The starting design is a 120-residue nanobody (VHH) modelled against an HTH-type transcriptional regulator MT1864/Rv1816-like C-terminal domain-containing protein from Phytohabitans flavus. The target sequence may be just one domain of that protein.

Target: MFGTPVPGYEAPAHTTQAATRTLGAFLEPIAALHPGSRAAVLEGQFEAGLADRDPDHPWSGPVLRLGVTGWTRMHGVVSLEVEGHFTQMGFDPGLLFEAEVESLIAEATGSEAG

Starting design: DVQLVESGGGLVQPGGSLRLSCAASGDISGFLFIGWYRQAPGKQRELVATIIAHGVTLYADSVKGRFTISRDNAKNTVYLQMNSLRPEDTAVYYCNAISLGYGGYLGSYWGQGTLVTVSS

The predicted pose of the binder on its target:
């Protein structure tokens, strides 16, 4: 699923394997923080969805949730900055990005984001 | 595309030290994670240390207190200082970076690896 490209752009099965390795390298640091459950229904859906494609995956629901929500939040910061949406709002988008990363870490470790 | 090049591996006696370097071909300030994995013969690749955000560091339990990860954004380089080395630290060490690229795509970048051998 993750990393599936458009038709005609798709490389061989190795491209799908590369996407799987990218997911693993992204989730491994999050898993090492041993995050607790905070949204059990959503976490269960992530576990079940991934298990349909990879029944032997090592990722817990909390790790998968933080991976997806962290990615979406950081993607939002980067995309909005690149498109100029923060121009003239009077803050440093780099500091916003840092705050979102710190929030991910704080949630993963059971601390409240600052 | 970002290229990562490791250096600093070698043969060292138990109790010795090595410093690994990972030079990036591009700006590393936007990487979400940048750090080190290792793979011993016949074993799966494992996380050793990574920098999360601009200063939060994470270490595998097996290396805590012995290894220190740091980065120099001006040189686009990440370092792994390895002290009190043990034979169990023998592995190929790989630099890895995870980025949020233009358009928000996750990118995963790996170096070719540098061999560390800890042997009497």
């Amino acid at each position: 699923m993750f990393g599936t490209p458009v038709p005609g752009y798709e490389a061989p099965a190795h491209t799908t394997q590369a996407a799987t390795r990218t997911l693993g390298a992204f989730l491994e640091p999050i898993a090492a923080l041993h995050p607790g459950s905070r949204a059990a229904v959503l976490e269960g859906q992530f576990e079940a969805g991934l298990a349909d494609r990879d029944p032997d995956h090592p990722w817990s629901g909390p790790v998968l949730r933080l991976g997806v929500t962290g990615w979406t939040r950081m993607h939002g910061v980067v995309s909005l900055e690149v498109e100029g949406h923060f121009t003239q709002m009077g803050f440093d988008p780099g500091l916003l990005f840092e705050a979102e990363v710190e929030s991910l870490i704080a949630e993963a470790t059971g601390s409240e984001a600052g | 595309d970002v290229q990562l090049v490791e250096s600093g591996g070698g043969l060292v006696q138990p109790g010795g030290s090595l410093r690994l370097s990972c030079a990036a071909s591009g700006d590393i300030s936007g990487f979400l994670f940048i750090g080190w994995y290792r793979q011993a013969p016949g074993k799966q690749r494992e996380l050793v240390a990574t920098i999360i955000a601009h200063g939060v560091t994470l270490y595998a339990d097996s290396v805590k207190g012995r290894f220190t990860i740091s980065r120099d954004n001006a040189k686009n380089t990440v370092y792994l200082q390895m002290n009190s080395l043990r034979p169990e630290d023998t592995a190929v060490y790989y630099c890895n970076a995870i980025s949020l690229g233009y358009g928000g795509y996750l990118g995963s970048y790996w170096g070719q690896g540098t061999l560390v051998t800890v042997s009497s």

Residues are numbered sequentially along each chain, not by an antibody scheme. Every structure and outcome here reflects how a prediction model sees the interface, and none was measured in a laboratory.

The nanobody sits on a largely helical, hydrophobic surface. In CDR1, L32 touches target F26 and M74, and F33 touches target F26 and P29. Framework Y37 and L47 lie against target E28. CDR2 reaches target P29 and L33 through T50 and L58, and target E98, V101 and I105 through H54, A53, I52 and V56. In CDR3, I98, L100, L106 and S108 together cover target T22, A25, F26, W71, M74, V78 and F97, while G104 makes a backbone hydrogen bond to target W71.

Each variant is built on the running best, initially this design, and compared with it. All substitutions are in the binder.

## Variant 1: I34T+Y105P

I34T+Y105P is predicted to bind worse than the starting design. Neither I34 in CDR1 nor Y105 in CDR3 has a persistent target contact beforehand, so lost contacts do not explain why the model cannot place the variant with confidence. Threonine might weaken the nanobody's own packing, or proline might restrict CDR3, but the pair leaves the cause open.

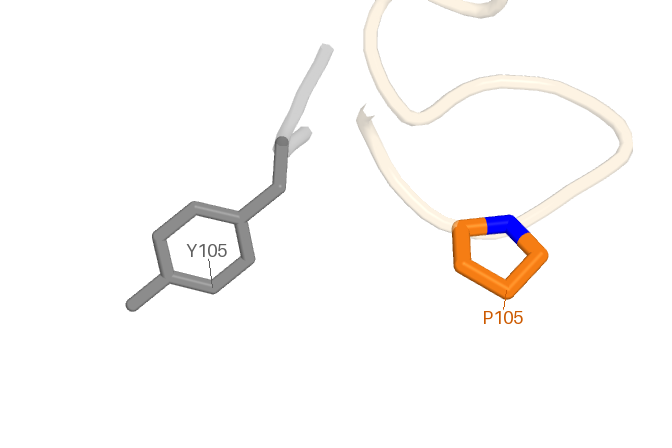
Y105P laid onto the earlier design's pose, with the old side chain gray and the new one orange; target residues, blue in these close-ups, are too distant to be drawn here. The close-ups each come from a single predicted structure, whose polar contacts are dashed; the text goes by what most predictions agree on, which may be fewer bonds.

## Variant 2: F33M+G101D

The calculation disfavors F33M+G101D. The CDR1 ring of F33 had rested on target F26 and P29, and G101 in CDR3 had only grazed target V78. The variant has no reliable pose. A flexible methionine may cover the patch less well than a flat ring, and aspartate brings a charge near a nonpolar valine, so either could contribute.

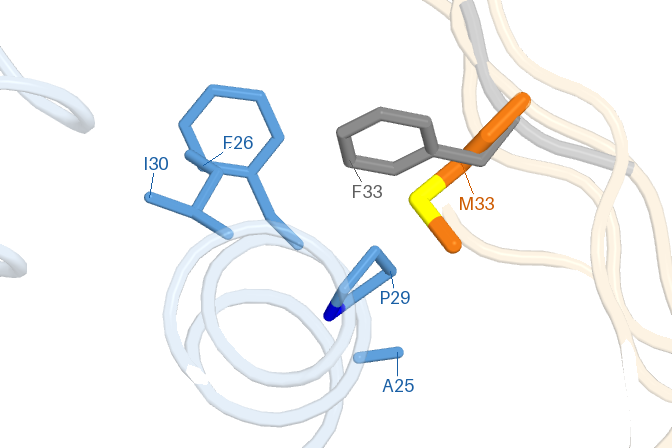
F33M laid onto the earlier design's pose, with target A25, F26, P29 and I30.

## Variant 3: G55R

With G55R, the nanobody is less likely to bind, by the model. G55 in CDR2 makes no lasting target contact, and the arginine variant cannot be positioned confidently. The contacts offer no explanation for the loss in this background, and the starting design remains the running best.

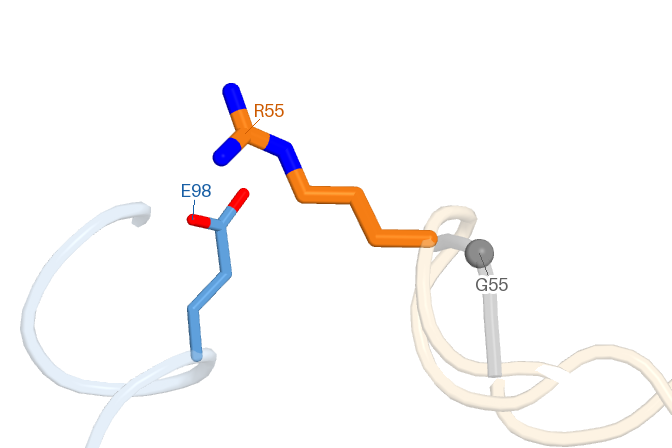
G55R with target E98.

## Variant 4: G104L

G104L brings a predicted loss. G104 holds the CDR3 backbone within hydrogen-bonding distance of target W71, and with leucine there the model finds no convincing pose. Such a close approach plausibly depends on glycine's lack of a side chain, or on a backbone shape that other residues adopt less readily.

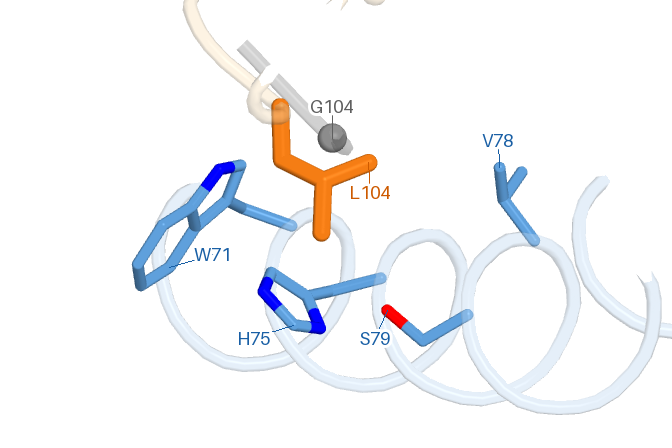
G104L with target W71, H75, V78 and S79.

## Variant 5: L100I+S108A

The modelled interface improves with L100I+S108A, both in CDR3. L100 had touched target M74, V78 and F97, whereas I100 keeps only M74. A108 rests on target T22, as serine did. Elsewhere, binder Y102 gains a hydrogen bond to target E83, and binder L32 loses its contact with M74.

Isoleucine branches nearer the backbone than leucine and may seat the loop differently, while alanine offers T22 a nonpolar neighbor. The new hydrogen bond is consistent with a small rearrangement of CDR3, although neither substitution can be credited alone. Both are carried forward in the new running best.

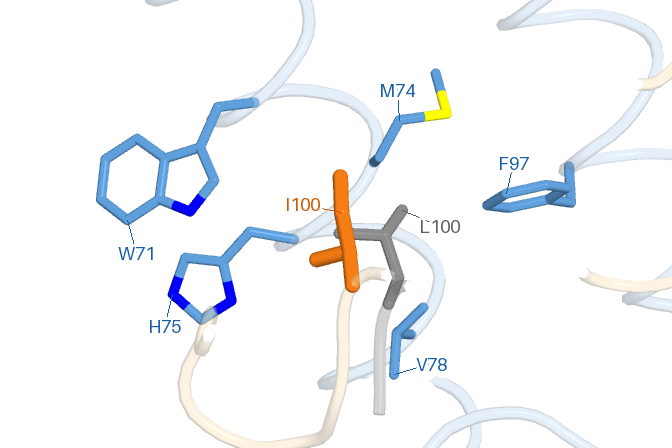
L100I with target W71, M74, H75, V78 and F97.

## Variant 6: L32S+I100L

L32S+I100L is predicted to bind far worse. In the running best, L32 in CDR1 lies against target F26 and V101, and I100 against target M74. The variant yields no dependable pose. Leucine at 100 was accommodated in the starting design, which casts suspicion on placing a small, polar serine on a hydrophobic patch. That remains an inference, because the reversion also undoes part of variant 5.

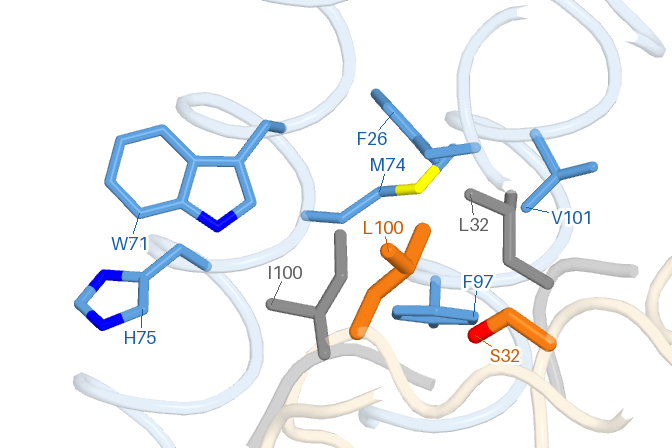
I100L and L32S with target F26, W71, M74, H75, F97 and V101.

## Variant 7: I98Q

The modelled interface deteriorates with I98Q. I98 in CDR3 touches target A25 and F26, while glutamine retains only A25. A polar amide is probably a poorer partner for these nonpolar residues than a branched hydrocarbon. As the only substitution here, it gives direct support for a hydrophobic side chain at 98.

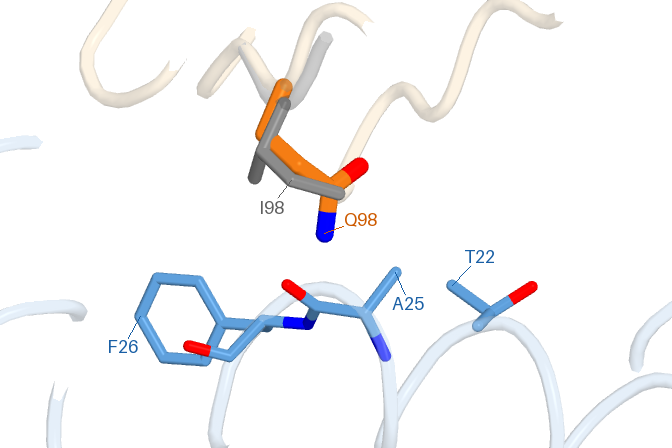
I98Q with target T22, A25 and F26.

## Variant 8: H54R

H54R gives a large predicted gain. H54 in CDR2 had contacted target E98 and E102, with a hydrogen bond to E102. Arginine gives up E102 but lies along E98 and forms a salt bridge with it. Farther away, binder G103 gains a backbone hydrogen bond to target S79, and binder W110 meets target A25.

Arginine is longer than histidine and reliably positive, which probably suits this acidic part of the target. The distant gains suggest that the whole nanobody settles a little differently. H54R joins the running best.

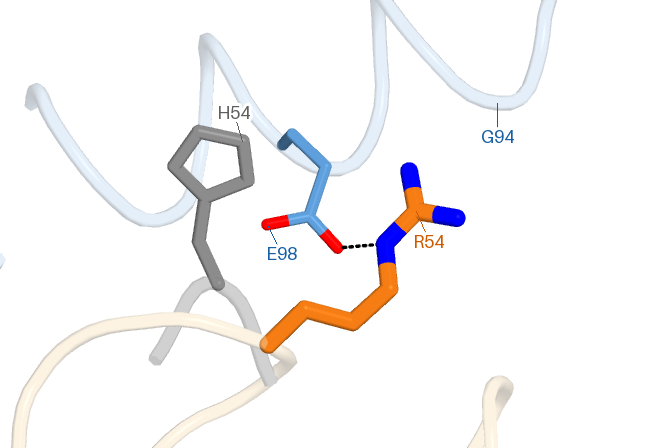
H54R, with the old binder laid onto the new pose, and target G94 and E98.

## Variant 9: I100V+A108Q

The calculation strongly disfavors I100V+A108Q. By this stage I100 contacts target W71, M74 and H75, but the shorter valine reaches only M74. Q108 keeps the contact with target T22 and adds a hydrogen bond to it, while binder W110 loses target A25.

Valine may underfill its site, and glutamine may displace the base of CDR3. Whichever matters more, the added hydrogen bond does not compensate.

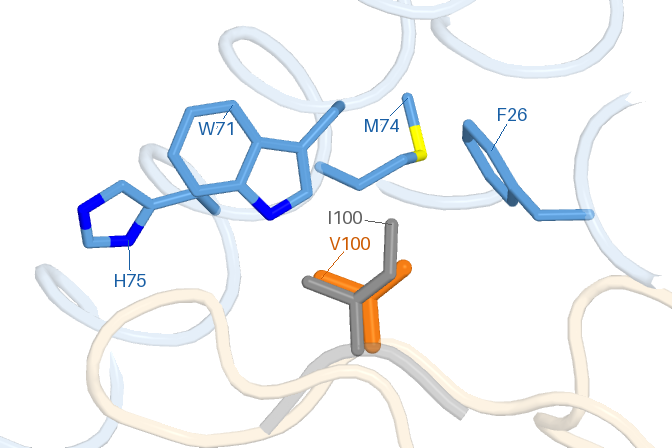
I100V with target F26, W71, M74 and H75.

## Variant 10: F33E+L106I

F33E+L106I is much less likely to bind, by the model. F33 had covered target F26 and P29, and L106 in CDR3 had covered target T22 and F26. No trustworthy pose emerges once both neighbors of F26 are altered. Glutamate would put a charge against a nonpolar surface, making it the more obvious suspect, but isoleucine's different branching could also spoil the fit.

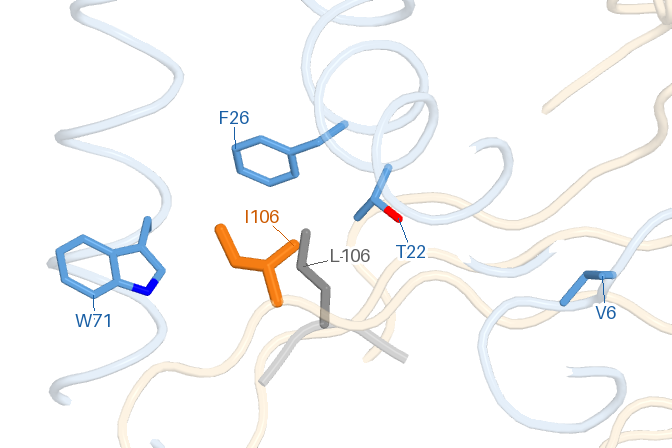
L106I with target V6, T22, F26 and W71.

## Variant 11: Y102K

Y102K is predicted to bind worse. The CDR3 tyrosine lies across target S79, V82 and E83 and hydrogen-bonds to E83, whereas lysine merely brushes V82. The binder also loses the backbone hydrogen bond from G103 to target S79 and the contact between L106 and target T22.

Lysine forms no salt bridge despite the nearby glutamate. Tyrosine's broad ring and terminal hydroxyl appear to suit this site better than a flexible positive charge, and may steady the rest of the loop.

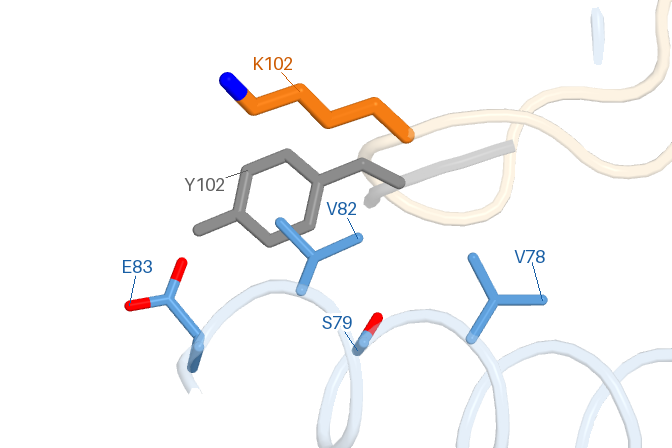
Y102K with target V78, S79, V82 and E83.

## Variant 12: F33G+I52L

The modelled interface deteriorates sharply with F33G+I52L. Glycine keeps neither of the contacts that F33 made with target F26 and P29. In CDR2, I52 had touched target L33 and I105, and leucine keeps only I105.

Binder L32 picks up target M74 and F97, and binder R54 gains a salt bridge to target E102, but these do not offset the loss. Removing the ring probably leaves a gap, although its effect cannot be separated from that of I52L.

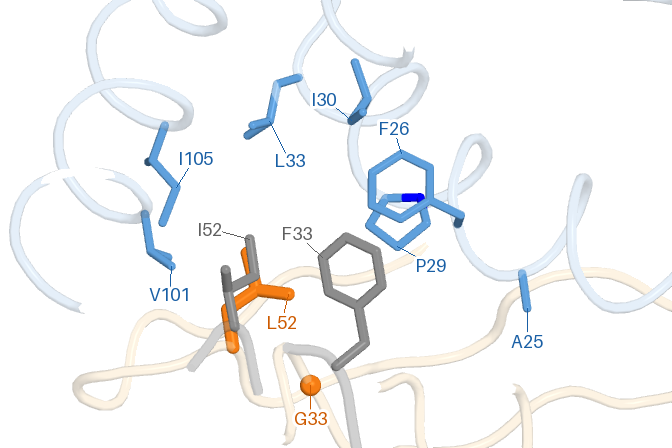
I52L and F33G with target A25, F26, P29, I30, L33, V101 and I105.

## Variant 13: A53G+G101L

A53G+G101L is favored by the calculation. A53 in CDR2 had rested on target V101, and glycine makes only glancing contact with target E98 and V101. In CDR3, G101 had skimmed target V78 and S79, and leucine just reaches V78.

These contacts do not account for the improvement. Glycine might relax CDR2, or leucine might limit the flexibility of CDR3, but neither is tested alone. Both substitutions enter the running best.

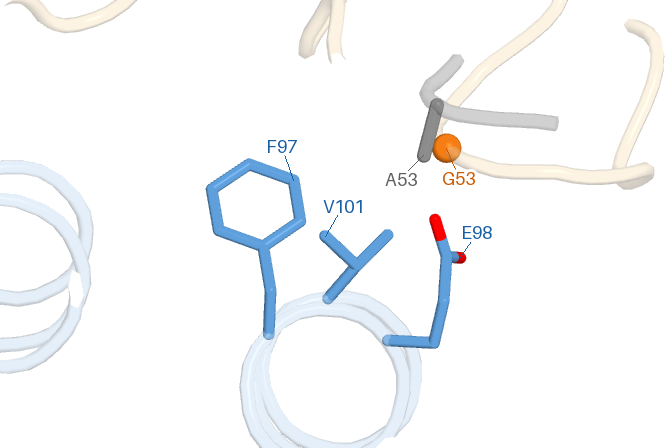
A53G with target F97, E98 and V101.

## Variant 14: T50F+Y105P

A large predicted loss follows T50F+Y105P. F50 in CDR2 touches target P29, as threonine did. Y105 now lies against Y9 in a target loop, and proline loses that contact. Binder F33, L47 and I98 gain contacts with target I30, P29 and F26, respectively.

The bulky ring at 50 may force the surfaces into a poorer arrangement, or proline may distort CDR3. Y105P also appears in variant 1, but again with a partner, so its role remains uncertain.

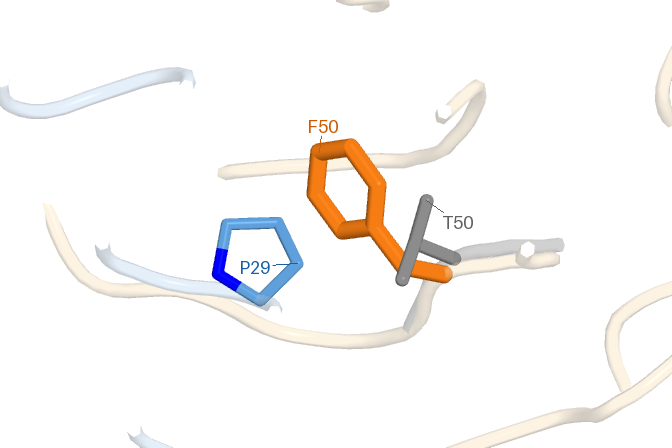
T50F with target P29.

## Variant 15: G55R+Y105A

G55R+Y105A is predicted to bind about as well as the running best. Where G55 had no regular contact, arginine forms a salt bridge with target E102. A105 loses the tyrosine's contact with target Y9, and binder F33 gains target I30. The effects may cancel, or both may be small. The pair is not carried forward.

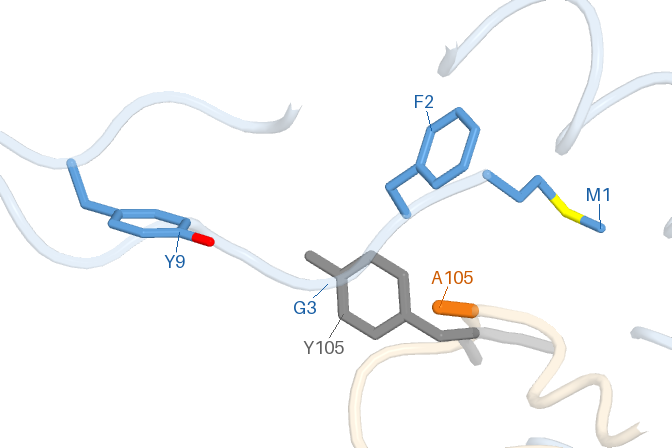
Y105A with target M1, F2, G3 and Y9.

## Variant 16: S99R+Y105A

The modelled interface is essentially unchanged by S99R+Y105A, and the running best stands. Neither serine nor arginine at CDR3 position 99 engages the target consistently. A105 trades the contact with target Y9 for a faint one with target V6.

Two neutral variants containing Y105A suggest that the tyrosine ring is dispensable. Losing Y9 is therefore unlikely to explain variant 14 by itself.

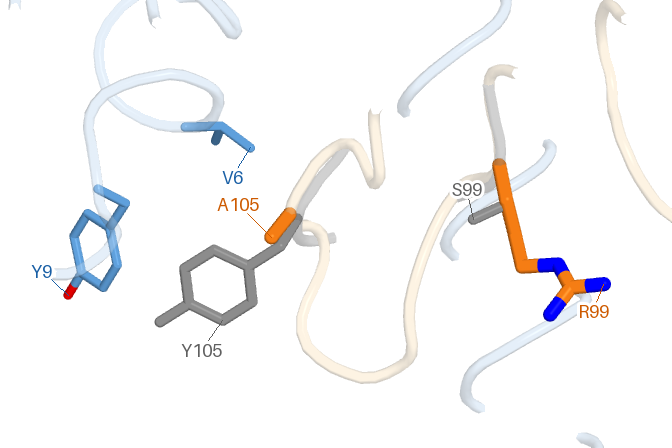
Y105A and S99R with target V6 and Y9.

## Variant 17: G55R

G55R alone gives neither a predicted gain nor a loss, and is not retained. Arginine again forms the salt bridge with target E102 that glycine cannot make. The pairing may add little because it lies at the edge of the interface, where water competes for both charges. The same substitution was disfavored in variant 3, so its effect depends on the surrounding design.

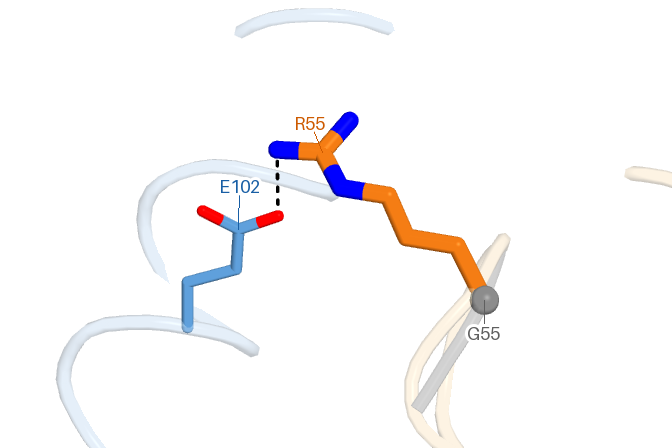
G55R with target E102.

## The resulting design

The overall best is variant 13, which carries A53G+H54R+L100I+G101L+S108A. It has a confidently modelled interface and is predicted to bind far better than the starting design.

Final design: DVQLVESGGGLVQPGGSLRLSCAASGDISGFLFIGWYRQAPGKQRELVATIIGRGVTLYADSVKGRFTISRDNAKNTVYLQMNSLRPEDTAVYYCNAISILYGGYLGAYWGQGTLVTVSS

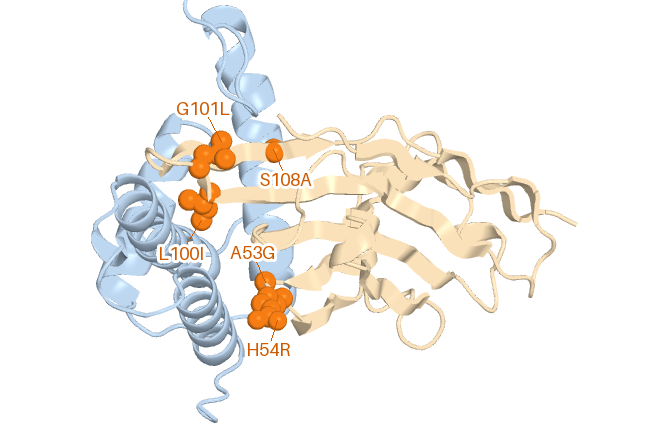
The whole final complex, with the target pale blue, the binder pale orange and the side chains that differ from the start as orange spheres.

## What this target wants from a binder

The predictions favor hydrophobic coverage of target T22, A25, F26 and P29 by binder L32, F33, I98, L106 and A108. The evidence is clearest for I98. Every variant replacing F33 is also disfavored, though each carries a second substitution. Binder I52, V56 and L58 extend the nonpolar surface to target L33 and I105. Against target M74 and H75, the favored designs have isoleucine at 100.

Among polar contacts, the model favors arginine at binder 54 beside target E98. In the final design it lies against that residue with a backbone hydrogen bond, so the salt bridge seen in variant 8 may not be the whole explanation. The model also favors tyrosine at 102, spanning target S79, V82 and E83, and glycine at 104, whose backbone bonds to target W71 and H75. G53 and L101 are supported only as a pair, as are I100 and A108. Positions 55, 99 and 105 show some tolerance in the improved background.

The calculations argue against polar or undersized residues on the hydrophobic patch, bulk at 104 and lysine at 102. With less certainty, they also discourage a large ring at 50 and proline at 105. An extra hydrogen bond or salt bridge is not enough by itself for a predicted gain, especially when nonpolar packing is lost.